# Designing a minibinder for an ArpU family regulator

The target is an ArpU family transcriptional regulator from Companilactobacillus futsaii, or possibly one domain of it. Its binding site is mostly helical, mixing aromatic and aliphatic side chains with polar and charged ones.

Target sequence: MGYSKSIISRGIIKLKSLPDINIDQTKKNARKVLKQYRILNRIAGRSLTSVKSPVLNGMPKNTNTNSIQENKSVQVVNASMELEEIDRAVNNLPQEYIDVIYYKYMSKETHTNLDIAGLVFGSITANKTVARRLSDGLLLFSESYRNGELLV

Starting 64-residue binder: SELEELLEALRGQGPYNARMALRKYFAGMSAEEIKERIASLPPKSQERLKPYAEIIEEILEEKQ

Every structure and outcome here is computed rather than measured, so anything said about binding is a prediction. Each round mutates the reference, the best design so far.

## Binder helices 2 and 5

Problem 1. What does Y16N/R19W/R23A do on helix 2?

Solution. It scores far below the starting design, which remains the reference. Originally, binder Tyr16 hydrogen-bonds to target Asp87 and lies against Val90, Ile98 and Tyr102, while binder Arg19 and Arg23 bond to target Tyr37 and Asn41. The variant has no reliable placement, plausibly because all three lose their original chemistry.

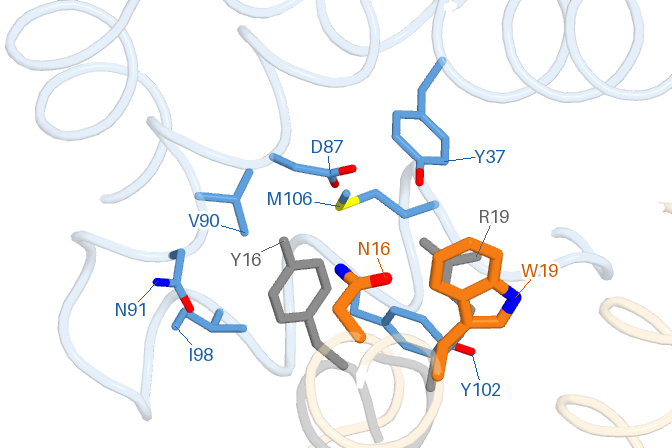
Y16N/R19W is overlaid on the reference pose, with old side chains gray, new ones orange and target residues, including Tyr37, Asp87 and Tyr102, blue. These views use one predicted model apiece and draw its polar contacts as dashes; the description keeps to bonds found in a majority of the models.

Problem 2. How does P15A/M20Q/R23D/E62F fare?

Solution. It scores far above the start and becomes the reference. On helix 5, Glu62 only grazes the target, whereas Phe62 rests against its Asn41, Gly45 and Arg46; glycine probably leaves room for a flat ring. Binder position 23 trades a hydrogen bond to target Asn41 for a salt bridge to Arg46. Binder Ala15 keeps proline's packing, and Gln20 brushes target Asn91. No single mutation can take the credit.

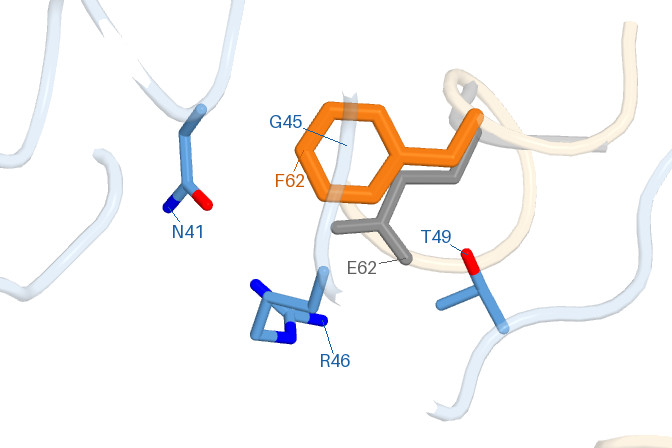
E62F is shown in the new pose beside target Asn41, Gly45 and Arg46.

Problem 3. What follows from A15L/E54F/F62E?

Solution. The variant falls far below the reference. It cannot be placed confidently. It removes the binder's Phe62 ring and its Glu54 carboxylate, which bonds to the backbone of target Lys108 and Glu109 as a phenyl ring cannot.

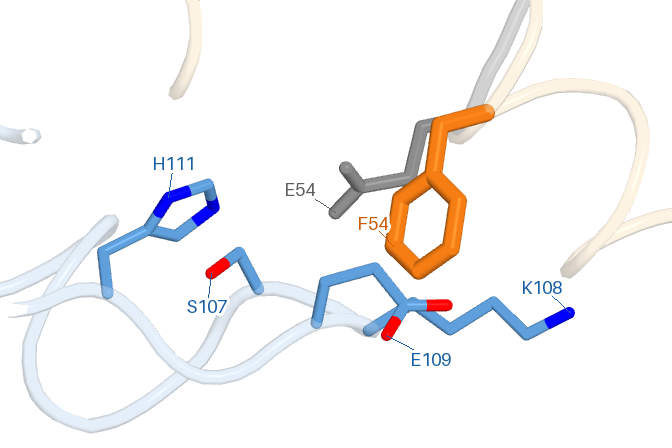
E54F is overlaid on the reference pose near target Lys108 and Glu109.

Problem 4. Where does N17K/D23R/K24E land?

Solution. Scoring above the reference, it takes its place. Binder Lys17 loses asparagine's bond to target Gln95, binder Arg23 gives up the salt bridge to target Arg46, and position 24 still has no steady contact. However, the backbones of binder Ala15 and Tyr16 gain hydrogen bonds to target Asp99, and binder Arg19 is no longer near the target's like-charged Arg46. These indirect gains may outweigh the losses.

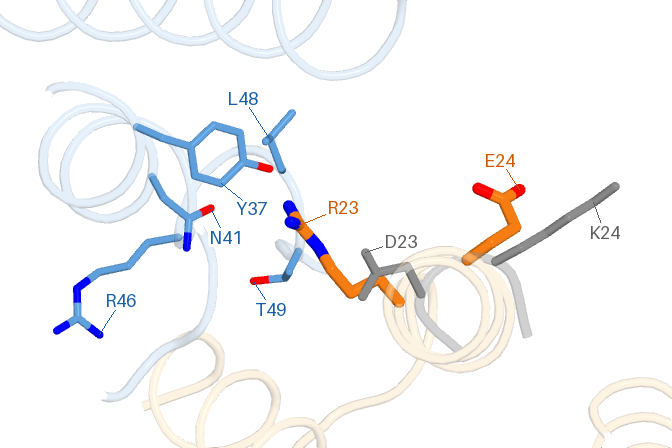
D23R/K24E appears with target Tyr37, Asn41, Arg46 and Leu48.

Problem 5. How does S30L/E54Y/E58Q/F62E compare?

Solution. Its score is far below the reference's. No dependable complex emerges. Binder Ser30 sits in a loop without steady target contact, so likelier causes lie on helix 5: losing Glu54, Phe62 or Glu58, which bonds to target Asn41.

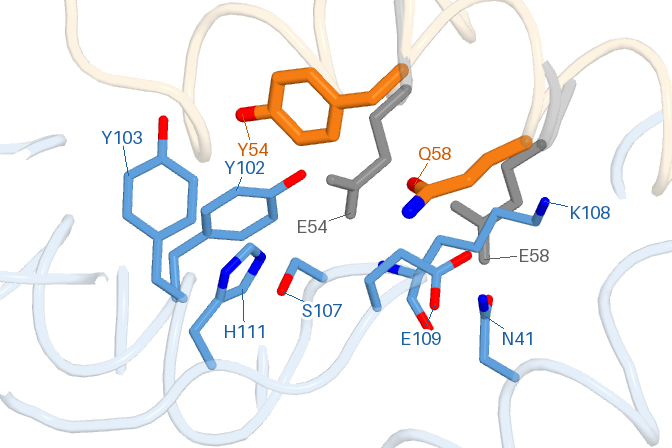
E54Y/E58Q is overlaid on the reference pose near target Asn41, Lys108 and Glu109.

## Around binder Tyr16 and the target's Lys108 loop

Problem 6. What is the effect of Y16F/R23V/E54S?

Solution. It scores below the reference, and the pose shifts. Binder Phe16 keeps tyrosine's hydrophobic neighbors but lacks the hydroxyl to bond with target Asp87. Binder Val23 makes no steady contact, and the short Ser54 loses glutamate's bonds to the target loop. Packing alone seems not to replace these hydrogen bonds.

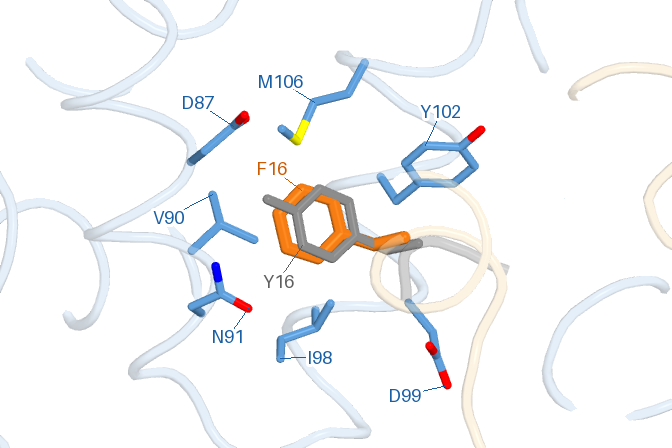
Y16F appears among target Asp87, Val90, Ile98 and Tyr102.

Problem 7. What happens with Y16H/Q20M/E57K/Q64L?

Solution. This set lands far below the reference. In a shifted pose, the binder's smaller His16 reaches the backbone of target Asp87 but loses Met106, and both bonds to target Asp99 disappear. The other mutated positions have only glancing contacts to lose, making position 16 the likeliest cause.

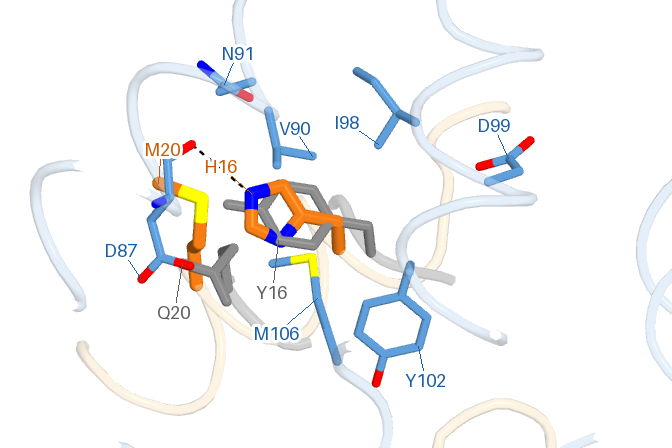
Y16H/Q20M appears with target Asp87, Asp99 and Met106.

Problem 8. How does G14R/E54F/E57R perform?

Solution. It scores far below the reference, and its placement is uncertain. Binder Gly14, in the loop before helix 2, skims target Gln95 and Asp99, where arginine may not fit. Binder Glu54 is again removed, and Arg57 could repel target Lys108.

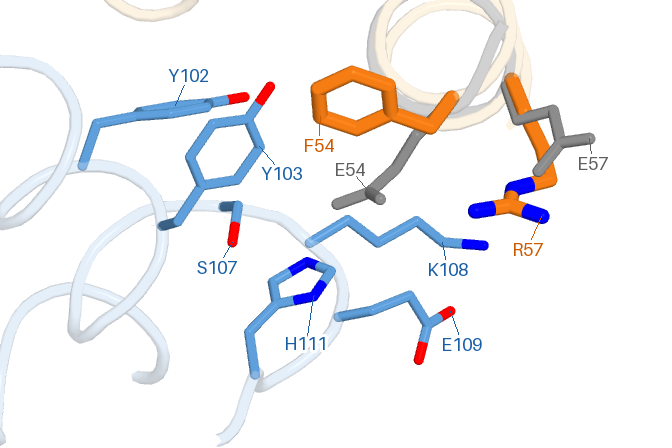
E54F/E57R is overlaid on the reference pose near target Lys108 and Glu109.

Problem 9. What does A15Y/Y16R/A27T do?

Solution. The score drops far below the reference's, with no trustworthy pose. Tyrosine may crowd the spot where binder Ala15 meets target Tyr102 and Tyr103, and binder Arg16 brings charge to a largely hydrophobic patch. Binder Ala27 has only marginal contacts to lose.

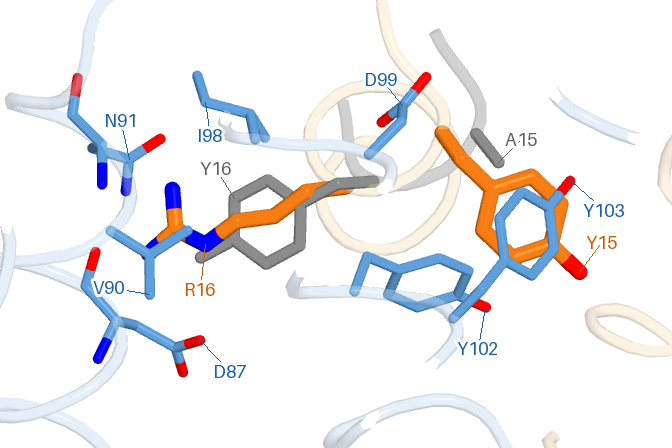
A15Y/Y16R is overlaid on the reference pose near target Ile98, Tyr102 and Tyr103.

## Helix 5 and the start of helix 2

Problem 10. Where does A15P/A53P/F62E fall?

Solution. Far below the reference. Binder Glu62 only skims the surface that phenylalanine covers. Binder Pro15 still packs but has no backbone NH to donate, and both bonds to target Asp99 vanish. Binder Pro53 makes no steady contact, and new hydrogen bonds elsewhere apparently fail to compensate.

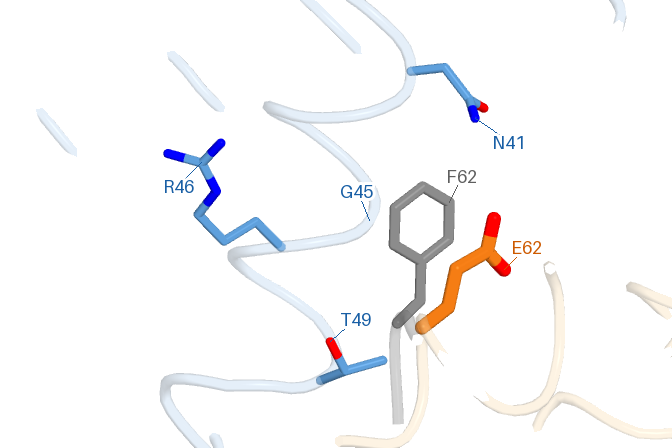
F62E appears beside target Asn41, Gly45, Arg46 and Thr49.

Problem 11. How does A27S/G28D/E58D fare?

Solution. It comes in below the reference. Binder Asp58, one carbon shorter than glutamate, still touches target Lys108 but loses the bond to Asn41, suggesting that reach matters. Neither Ser27 nor Asp28 of the binder steadily meets the target.

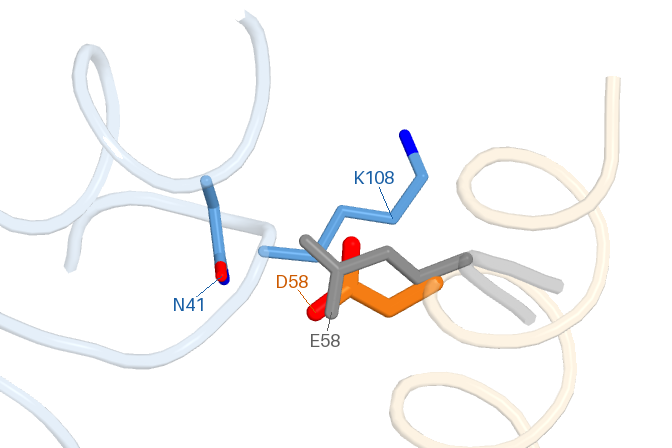
E58D appears with target Asn41 and Lys108.

Problem 12. What follows from R23H/E54M/E61R?

Solution. The variant scores far below the reference. Its position on the target is unresolved. Binder Glu61 forms a salt bridge with target Lys108, which arginine would probably repel, and methionine cannot reproduce the hydrogen bonds of binder Glu54. Binder Arg23 has only light contacts at stake.

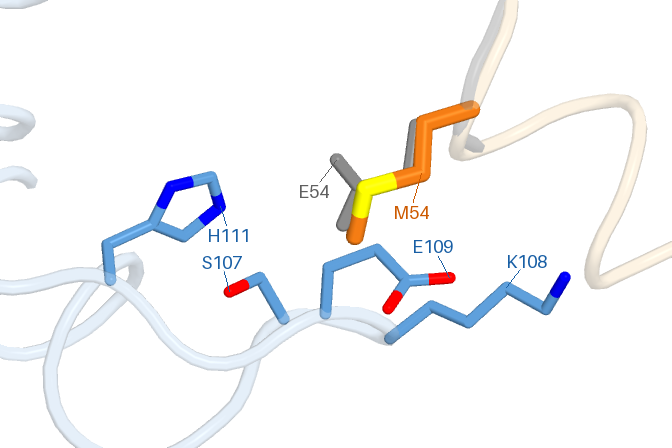
E54M is overlaid on the reference pose near target Lys108 and Glu109.

Problem 13. How does Q20Y/E54D/F62M/K63R compare?

Solution. It ends far below the reference. Binder Asp54 keeps its charge but loses the target loop. Binder Met62 covers target Asn41 and Gly45 while missing Arg46 and Thr49, and binder Arg63 swaps lysine's bond to the target's Thr49 backbone for contact with Leu48. New packing of binder Tyr20 against target Asp87 seems insufficient to compensate.

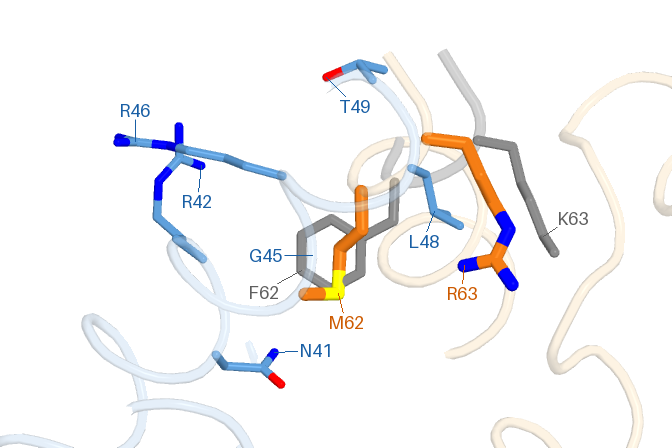
F62M/K63R appears with target Asn41, Gly45, Leu48 and Thr49.

## Across the binding face

Problem 14. What happens with G14F/A15E/E58Y?

Solution. It scores far below the reference and docks differently. Binder Phe14 lies against target Glu84, Asp87, Arg88 and Asn91, while binder Glu15 and Tyr58 lose their positions' former partners. Repulsion between binder Glu15 and target Asp99 may contribute.

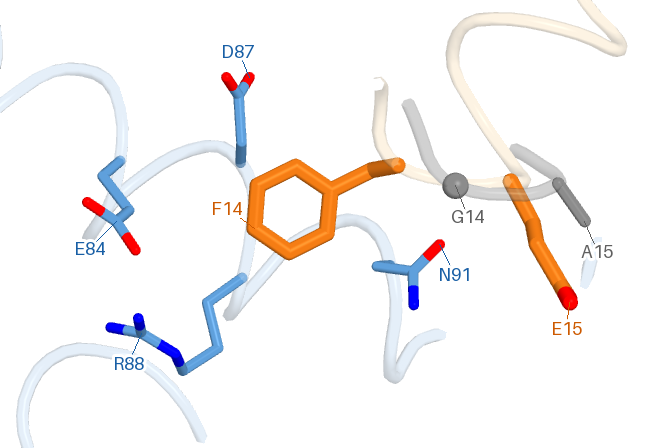
G14F/A15E is shown in the new pose beside target Glu84, Asp87, Arg88 and Asn91.

Problem 15. What is the effect of R19L/A27S/F62Y?

Solution. The result is far below the reference, without a reliable model of the complex. Leucine cannot make binder Arg19's hydrogen bonds to target Tyr37 and Asn41. The contacts cannot tell us whether the hydroxyls added at binder positions 27 and 62 also hurt.

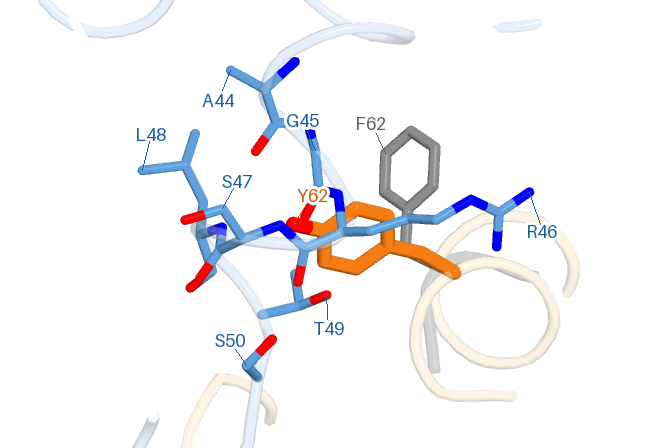
F62Y is overlaid on the reference pose near target Gly45, Arg46 and Thr49.

Problem 16. How does G14W/Y16V/E54T/F62A perform?

Solution. It scores far below the reference. No convincing placement is found, plausibly because the binder's Tyr16, Glu54 and Phe62 all shrink while tryptophan adds bulk near target Gln95 and Asp99.

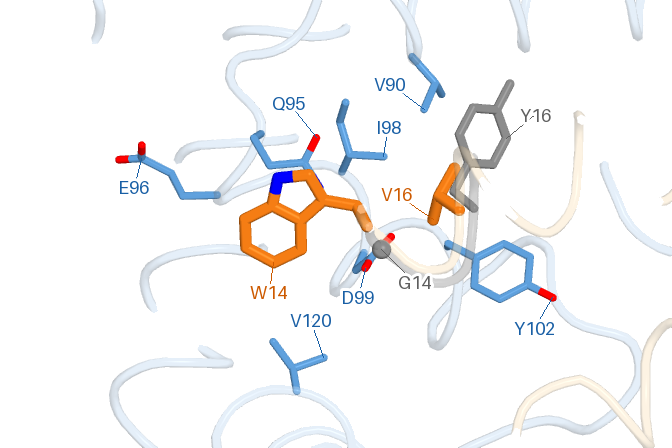
G14W/Y16V is overlaid on the reference pose near target Gln95, Asp99 and Tyr102.

## The whole interface

The best design comes from round 4 and scores far above the start. It carries P15A/N17K/M20Q/K24E/E62F, with position 23 back at arginine, and its predicted interface is confident.

Final sequence: SELEELLEALRGQGAYKARQALREYFAGMSAEEIKERIASLPPKSQERLKPYAEIIEEILEFKQ

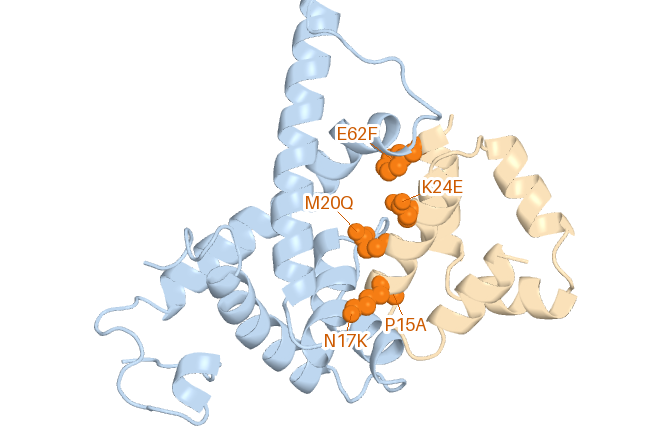
The final complex shows the target in pale blue and the binder in pale orange, with side chains changed from the start as orange spheres.

Because mutations always come in groups, each position's preference is an inference. On binder helix 2, the predictions favor a small residue with a free backbone NH at 15, facing target Asp99. They favor tyrosine at 16, to fill the hydrophobic patch and bond to target Asp87, and arginine at 19, to reach target Tyr37 and Asn41.

On helix 5, they favor glutamates at 54, 58 and 61 around target Lys108, phenylalanine at 62 over target Gly45, and lysine at 63 beside target Thr49. They disfavor bulk at binder positions 14 and 15, replacing Tyr16, Arg19 or Phe62, and shortening those glutamates or removing their negative charge.